# Reading an antibody interface on an ArsR-type domain

The binder covers a surface of helices, strands and loops on an HTH arsR-type domain-containing protein from Nitrososphaerota. Arginines and a lysine lie here among tyrosines, an isoleucine and a glutamate. Nothing is measured in a laboratory: every structure and outcome below is computed.

Target sequence: MIPEQKIAELSNIFNALGNETRLKILLIASQNDRPLHIKAYARLLKKRYSAVYRHISILHRAGLVTIYEVGRSRVVALRKGLDIGTLIRALASVGIITDE

Starting antibody Fv: VH: EVQLQQSGVELVRAGSSVKMSCKASGYISKNGGTNWVKQRPGQGLEWIGYNPSRTGSATYNEKFKGKTTLTVDKSSNTAYMQLRSLTSEDSAVYFCAREDGLLAGQVFAYWGQGTTLTVSS VL: DIQMTQIPSSLSASLGDRVSISCRASQDIDDGVNWYQQKPDGTIKLLIYFFDFLQSGVPSRFSGSGSGTDYSLTISNLEQEDIATYFCQQTDDDPVTFGGGTKLEIK

A model of the two together, with the target as the first chain:
Amino acid sequence: MIPEQKIAELSNIFNALGNETRLKILLIASQNDRPLHIKAYARLLKKRYSAVYRHISILHRAGLVTIYEVGRSRVVALRKGLDIGTLIRALASVGIITDE
Amino acid sequence: EVQLQQSGVELVRAGSSVKMSCKASGYISKNGGTNWVKQRPGQGLEWIGYNPSRTGSATYNEKFKGKTTLTVDKSSNTAYMQLRSLTSEDSAVYFCAREDGLLAGQVFAYWGQGTTLTVSS
Amino acid sequence: DIQMTQIPSSLSASLGDRVSISCRASQDIDDGVNWYQQKPDGTIKLLIYFFDFLQSGVPSRFSGSGSGTDYSLTISNLEQEDIATYFCQQTDDDPVTFGGGTKLEIK
């Protein structure tokens, strides 16, 4: 049973995860040893910088990525300690199996 | 809501220095920073530099290196700009502007009211 | 330095009109355009950032468009309070640079 105080937190996280582009950003971030410039994500995804910036801001608000300032530029990495593979396996196991 | 209060009108002699302030009130992010902008009467806007609040390691428009020093006092949430070796070309309104979030350094979301500097001979 | 060429330098229009202001950058600035309003009393506020993001509290009659080197600010349904000077800004590369401004008058 999910505690009531966690419902809002889970809603924000699931909303952030409920988008194909944002999942691809997380995958790219998980597969790289260094934080990547936002332009790098935009190139890899073949999307406009402004569109990728919107997705990254949603992920950041949900606590799924960290954004570092380098001069006036931004680089983005997964939140420290976040394992996307484990997260995906856990969500698939719990969300698919439970009675909803 | 973030509000920026700049120091008052400055009338100074040529050759001297001036230090003006920009105090932030409201909720302030550690990862924010302050931009400074010059506007001469009837003219456009000219970026002076950016000073991140966390590190204080300012980035300057090359045109203003040697003329300006940007500093920050984290304890009072106050950013400072010092202009040295003043000439009549330095007479202008000077604005500070902040962004505290994801867009710090790239977007000037909140602006101070401006400080008018007049340099006399 | 990236030069921002803003046109027109001044604009006269009627209440309720739709107007557009354009900025051209001397090189591709990759959506890195912000738009500012300076009221006659000298106060400045952000309208649009990263070419088409509307700043919180700004009316939806303001919108941005463009790509690459060419960007526009559109003001629909002009109101008296829109009397101001408008500036574009590129934020893609240092130094940050502004367009020359567009002074908007009503009537």
């Amino acid at each position: 049973m999910i505690p009531e105080q966690k419902i809002a937190e889970l809603s924000n996280i699931f909303n952030a995860l409920g988008n194909e582009t944002r999942l691809k950003i997380l995958l790219i971030a998980s597969q790289n040893d260094r934080p990547l410039h936002i332009k790098a994500y935009a190139r890899l995804l073949k999307k406009r910088y402004s569109a990728v910036y919107r997705h990254i801001s949603i992920l950041h608000r949900a606590g799924l990525v960290t954004i570092y300032e380098v001069g006036r530029s931004r680089v983005v990495a997964l939140r420290k300690g976040l394992d996307i593979g484990t997260l995906i396996r856990a969500l698939a196991s719990v969300g698919i199996i439970t009675d909803e | 809501e973030v509000q920026l209060q700049q120091s008052g009108v400055e009338l100074v002699r040529a050759g001297s220095s001036v230090k003006m302030s920009c105090k932030a009130s409201g909720y302030i992010s550690k990862n924010g920073g302050t931009n400074w902008v010059k506007q001469r009467p009837g003219q456009g806007l000219e970026w002076i530099g950016y000073n991140p609040s966390r590190t204080g390691s300012a980035t300057y428009n090359e045109k203003f290196k040697g003329k300006t020093t940007l500093t920050v006092d984290k304890s009072s949430n106050t950013a400072y700009m010092q202009l040295r070796s003043l000439t009549s070309e330095d007479s202008a309104v000077y604005f500070c502007a902040r962004e505290d979030g994801l867009l710090a350094g790239q977007v000037f979301a909140y602006w101070g009211q401006g400080t008018t500097l007049t340099v006399s001979s | 330095d990236i030069q921002m060429t803003q046109i027109p330098s001044s604009l006269s229009a009627s209440l309720g009109d739709r107007v557009s202001i354009s900025c051209r950058a001397s090189q591709d600035i990759d959506d890195g355009v912000n738009w500012y309003q300076q009221k006659p009393d000298g106060t400045i506020k952000l309208l649009i950032y990263f070419f088409d993001f509307l700043q919180s509290g700004v009316p939806s009659r303001f919108s941005g468009s463009g790509s690459g080197t060419d960007y526009s600010l559109t003001i629909s349904n002009l109101e008296q309070e829109d009397i101001a000077t408008y500036f574009c800004q590129q934020t893609d590369d240092d130094p940050v640079t502004f367009g020359g401004g567009t002074k908007l008058e009503i009537k």

Numbering runs sequentially along each chain, without an antibody scheme. At the start, the light chain faces target K39 and the stretch from R48 to R54, the heavy chain reaches I67, E69 and R74, and both meet R72. Each variant is built on and compared with the reference, the best design so far.

## Light G32L

Is predicted binding lower or higher after light G32L? Higher.

The glycine in CDR-L1 makes no steady contact, whereas leucine packs against target Y49. A nonpolar side chain probably fills unused space beside the ring. This variant becomes the reference.

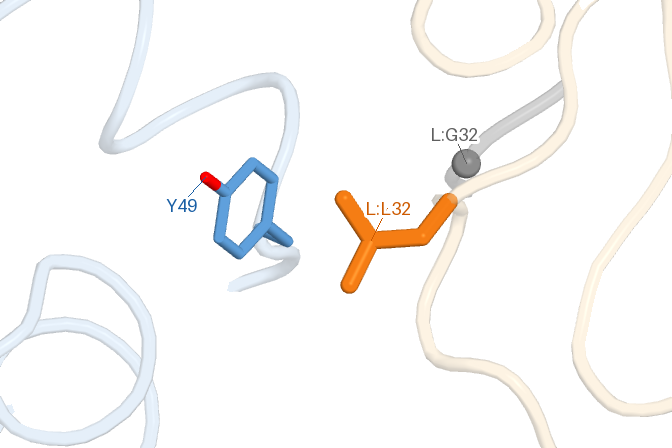
Light G32L beside target Y49, with the old side chain in gray, the new one in orange and target residues in blue. These views use one predicted model apiece and draw its polar contacts as dashes; a bond that most other predictions lack is treated as absent in the text.

## Light V96Y

What does light V96Y do to target engagement? It is predicted to weaken it greatly.

The valine in CDR-L3 rests against target R72. With tyrosine, no reliable pose emerges, so there are no new contacts to inspect. The ring may be too large for this spot. Valine stays.

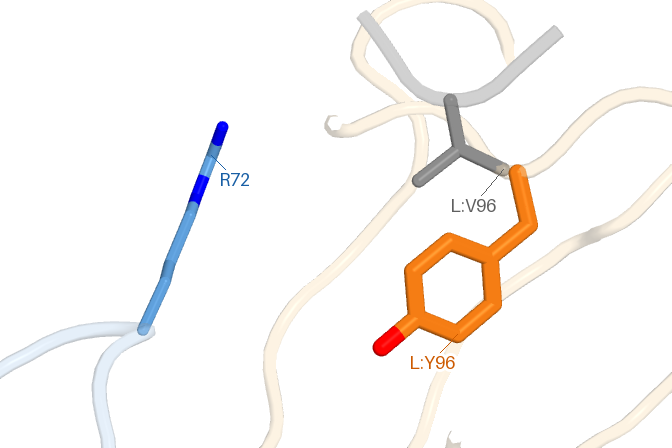
Light V96Y with target R72.

## Light D31A

Would the light D31A variant bind better or worse than the reference? Far worse, by prediction.

This CDR-L1 aspartate forms a salt bridge with target R48, hydrogen-bonds to the side chain and backbone of S50, and packs on both residues. Alanine cannot supply those polar bonds, and the complex no longer has a dependable pose. The carboxylate looks like an anchor and is retained.

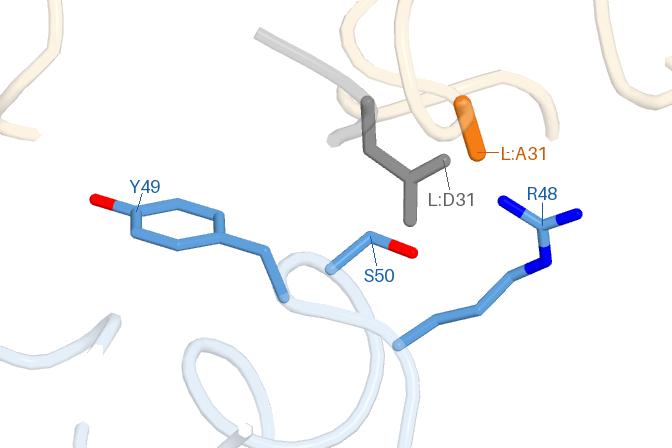
Light D31A with target R48, Y49 and S50.

## Light T91S

Which is expected to bind more strongly, light T91S or the reference? The reference, by a wide margin.

The threonine in CDR-L3 hydrogen-bonds through its backbone to target R72, while serine holds no steady contact. Heavy L102 also trades target I67 for H60, and light D30 stops packing on target K39. Serine lacks only a methyl group, so threonine's branch may hold the loop in place. Threonine remains.

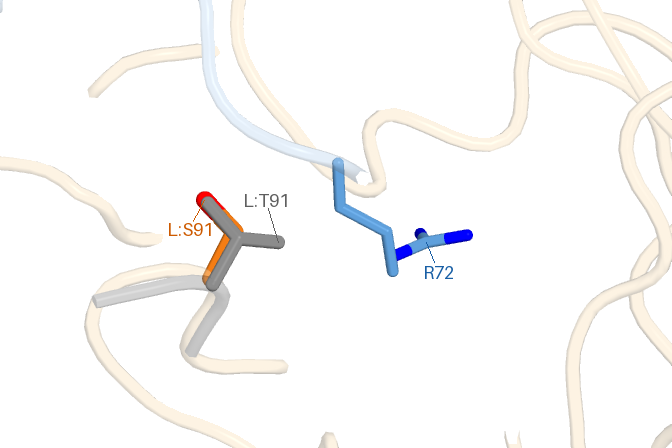
Light T91S with target R72.

## Heavy P52Y and light L32D

Do heavy P52Y and light L32D together lower or raise predicted binding? They lower it sharply.

Beforehand, the CDR-H2 proline just grazes target E69 and the leucine packs on target Y49. Afterward, the binder cannot be placed with confidence. Tyrosine might crowd its neighbors, and aspartate replaces a nonpolar contact with a charge, but their effects cannot be separated. Neither is kept.

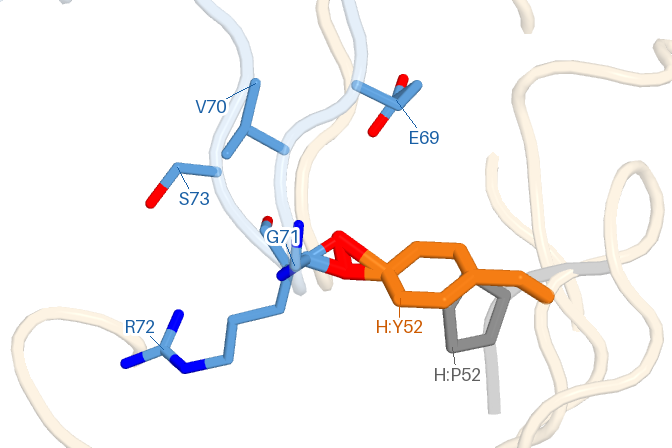
Heavy P52Y with target E69, V70, G71, R72 and S73.

## Heavy A104N

How does heavy A104N affect target engagement? It probably strengthens it.

The alanine in CDR-H3 only brushes target R72 and R74, whereas asparagine hydrogen-bonds to target Y53. Elsewhere, heavy N31 gains packing on target E69, heavy W47 leaves target R72, and light D30 moves from target K39 to Y49. An amide suits a tyrosine hydroxyl, though the wider rearrangement may also contribute. This variant is the new reference.

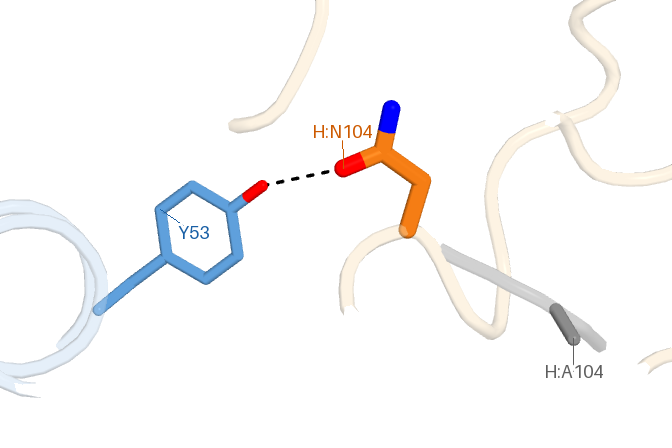
Heavy A104N with target Y53, the old binder laid onto the new pose.

## Heavy G105R

Would heavy G105R bind better or worse than the reference? The prediction is much worse.

Like the CDR-H3 glycine it replaces, arginine hardly meets target R72 and R74. Heavy N31 and L102 lose their packing on target E69, although heavy Y50 gains a hydrogen bond to it. The local contacts explain little. Positive charge near these arginines, or loss of glycine's flexibility, could be responsible. Glycine stays.

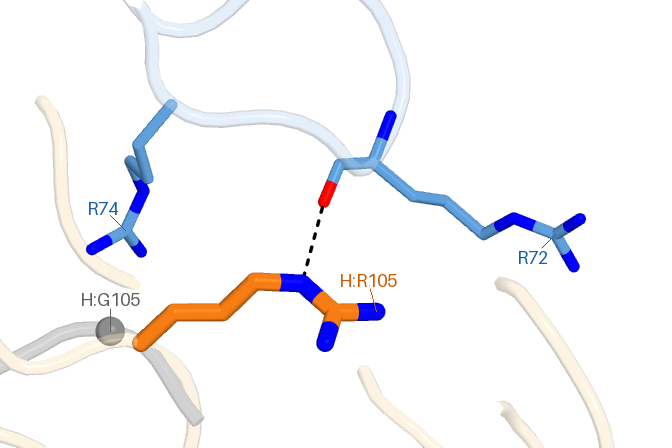
Heavy G105R with target R72 and R74.

## Heavy N31D and P52S

Which should bind more strongly, the reference or the variant with heavy N31D and P52S? Neither; they are computed to be about equal.

In CDR-H1, aspartate gives up the asparagine's packing on target E69, and neighboring heavy G32 loses its backbone bond to that glutamate. Serine hydrogen-bonds to E69 where proline had no steady contact, and heavy Y50 bonds to it too. Gains and losses may cancel. The reference is unchanged.

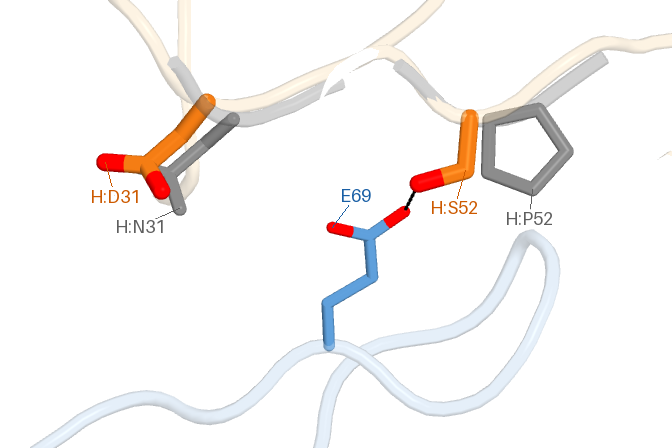
Heavy N31D and P52S with target E69.

## Heavy N35D

Is binding expected to be lower or higher after heavy N35D? Lower.

The CDR-H1 asparagine scarcely reaches target R72. Aspartate forms a salt bridge with it, while heavy L102 loses its packing on target E69. The new bridge makes the result hard to explain from contacts alone. Perhaps shielding a carboxylate from water costs more than the pairing returns. Asparagine is retained.

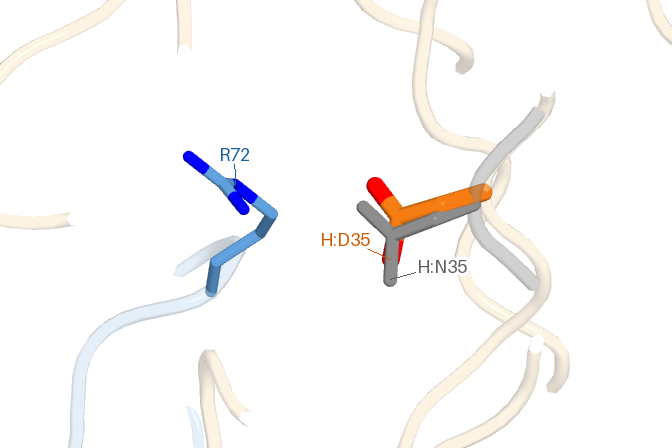
Heavy N35D with target R72.

## Light F50L and F53E

What follows for target engagement from light F50L and F53E? Probably weaker engagement.

In CDR-L2, leucine keeps the contacts of light F50 with target Y49 and Y53. Glutamate exchanges the packing of light F53 on target S50, Y53 and R54 for a salt bridge with R54. Light D30 also returns from target Y49 to K39. Reduced nonpolar coverage is a plausible cause, but neither change is tested alone. Both are dropped.

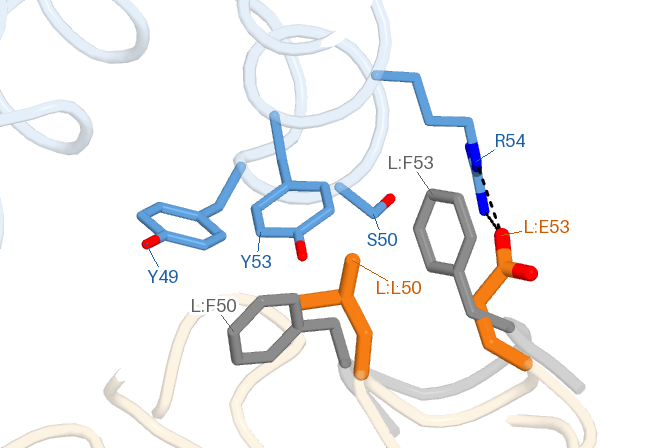
Light F50L and F53E with target Y49, S50, Y53 and R54.

## Light L32K

Would the light L32K variant bind better or worse than the reference? Worse, as modelled.

Lysine still packs on target Y49, as leucine does, but brings a positive charge close to target K39. Light D30 also loses its hold on Y49. Repulsion is a likely cost, and the position seems best served by an uncharged, nonpolar side chain. Leucine stays.

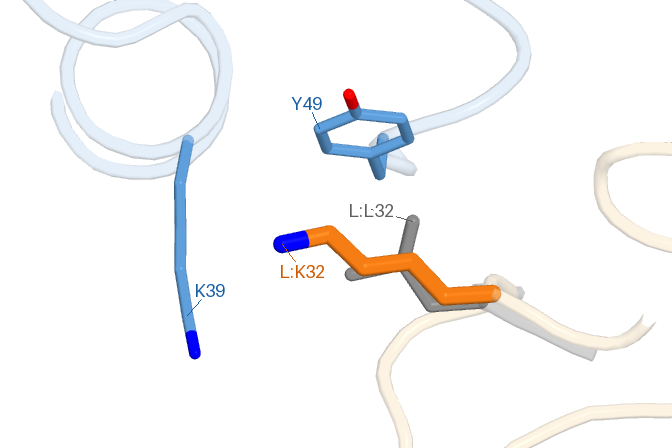
Light L32K with target K39 and Y49.

## Light D30S and F53I

Which ranks as the stronger binder, the variant with light D30S and F53I or the reference? The variant is predicted to be stronger.

The CDR-L1 aspartate packs on target Y49 and bonds to its backbone, whereas serine lies against target K39. Light D31 takes over the backbone bond to Y49, giving up its bonds to target S50 and its packing on R48. Isoleucine preserves the phenylalanine's packing on target S50, Y53 and R54. Farther away, heavy G101 gains a backbone bond to target R74, and heavy Q106 packs on target S73.

The binder may be seated better overall, but neither change can take the credit alone. Both enter the reference.

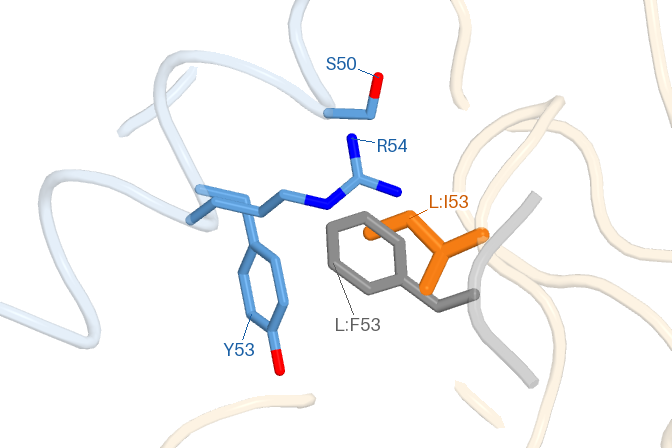
Light F53I with target S50, Y53 and R54.

## Heavy Y50R

Is computed binding lower or higher after heavy Y50R? Lower.

The CDR-H2 tyrosine packs on target R72, and an aromatic ring is a good partner for arginine's flat, charged end. The replacement puts a like charge there instead, which probably repels it. Despite some new contacts elsewhere, heavy L102 loses its backbone bond to target R74 and heavy Q106 leaves target S73. Tyrosine remains.

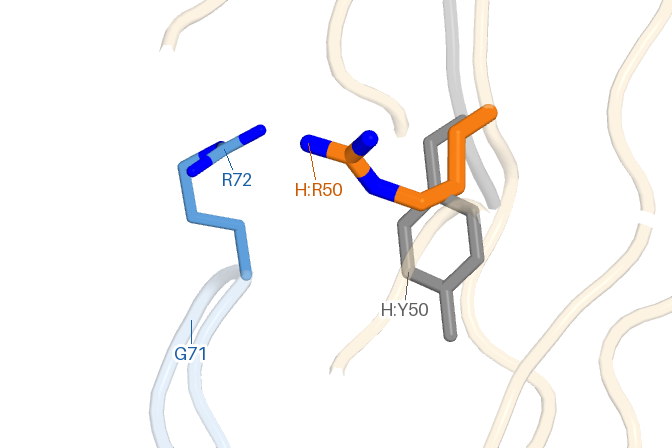
Heavy Y50R with target G71 and R72.

## Heavy N31Y and light D31R

What do heavy N31Y and light D31R mean for target engagement? A large predicted loss.

In the reference, the asparagine packs on target E69, while the aspartate pairs with target R48, packs on Y49 and bonds to its backbone. The variant yields no trustworthy pose. Reversing the charge opposite R48 is a likely cause, consistent with light D31A, though the tyrosine may contribute. Neither is carried forward.

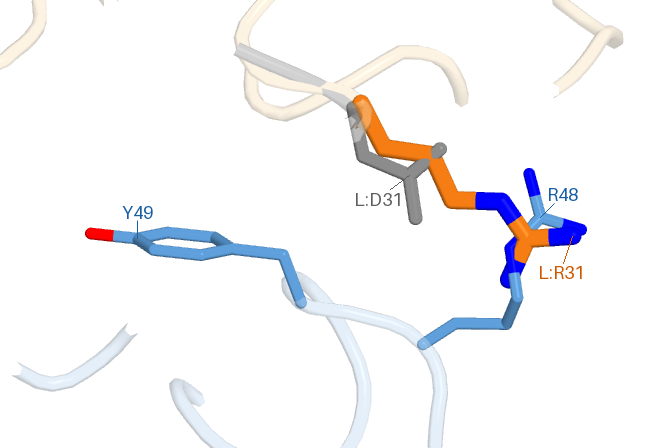
Light D31R with target R48 and Y49, the variant laid onto the earlier design's pose.

## Light V96R

Would light V96R bind better or worse than the reference? It is expected to bind far worse.

Valine now sits at the fringe of target R72, and arginine makes no steady contact. Heavy Y50 loses R72, heavy N31 and G32 leave target E69, and heavy L102 picks up target Y53 and S57, suggesting a shifted pose. Since tyrosine also fares badly here, bulk may be the shared problem, with positive charge an added burden. Valine stays.

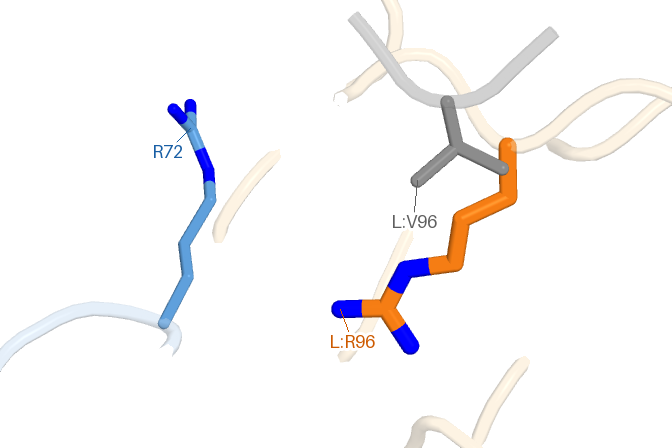
Light V96R with target R72.

## Light S30I

Which is modelled to bind more strongly, light S30I or the reference? The reference.

Isoleucine keeps the serine's packing on target K39 and extends to R43. However, heavy G101 loses its backbone bond to target R74, and heavy Q106 loses target S73. The larger side chain may nudge the binder enough to loosen these distant contacts. Serine is retained.

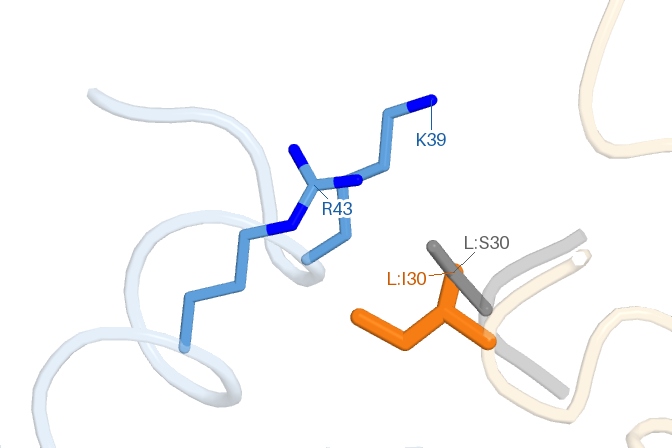
Light S30I with target K39 and R43.

## The resulting design

The best design carries heavy A104N and light D30S, G32L and F53I. Its interface is confidently modelled, and it is predicted to bind far better than the start.

Final sequence: VH: EVQLQQSGVELVRAGSSVKMSCKASGYISKNGGTNWVKQRPGQGLEWIGYNPSRTGSATYNEKFKGKTTLTVDKSSNTAYMQLRSLTSEDSAVYFCAREDGLLNGQVFAYWGQGTTLTVSS VL: DIQMTQIPSSLSASLGDRVSISCRASQDISDLVNWYQQKPDGTIKLLIYFFDILQSGVPSRFSGSGSGTDYSLTISNLEQEDIATYFCQQTDDDPVTFGGGTKLEIK

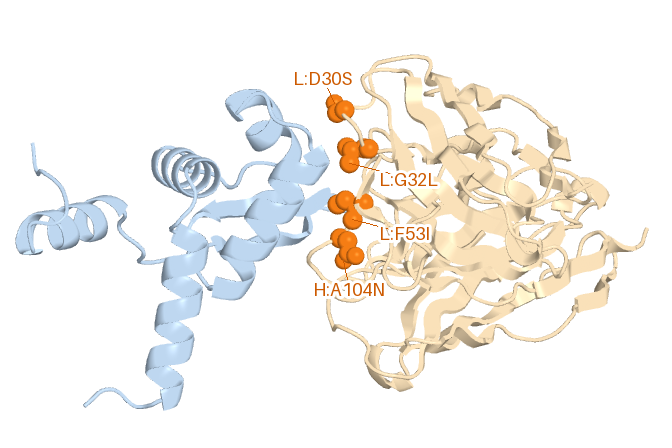
The whole final complex, with the target in pale blue, the binder in pale orange and side chains that differ from the start as orange spheres.

## What this target wants from a binder

The predictions favor nonpolar side chains over target Y49 and Y53, supplied by leucine at light 32, phenylalanine at light 50 and isoleucine at light 53. Heavy L102 and L103 cover target I67. Asparagine is favored over alanine at heavy 104, although its bond to target Y53 is not a steady feature of the final model.

Acidic residues meet the target's positive charges. Light D31, opposite R48, has the clearest support. In the final model, light D92 also pairs with K39, light D94 with R72 and heavy E99 with R74, though none is varied. Around target R72, the predictions favor tyrosine at heavy 50, threonine at light 91, compact valine at light 96 and glycine at heavy 105. At light 30, small, polar serine fares better than isoleucine.

They disfavor positive charge near target K39, R72 and R74, bulk at light 96, and loss of the light D31 carboxylate. An extra salt bridge is no guarantee either: the variants with aspartate at heavy 35 or glutamate at light 53 each gain one and are still predicted to bind more weakly.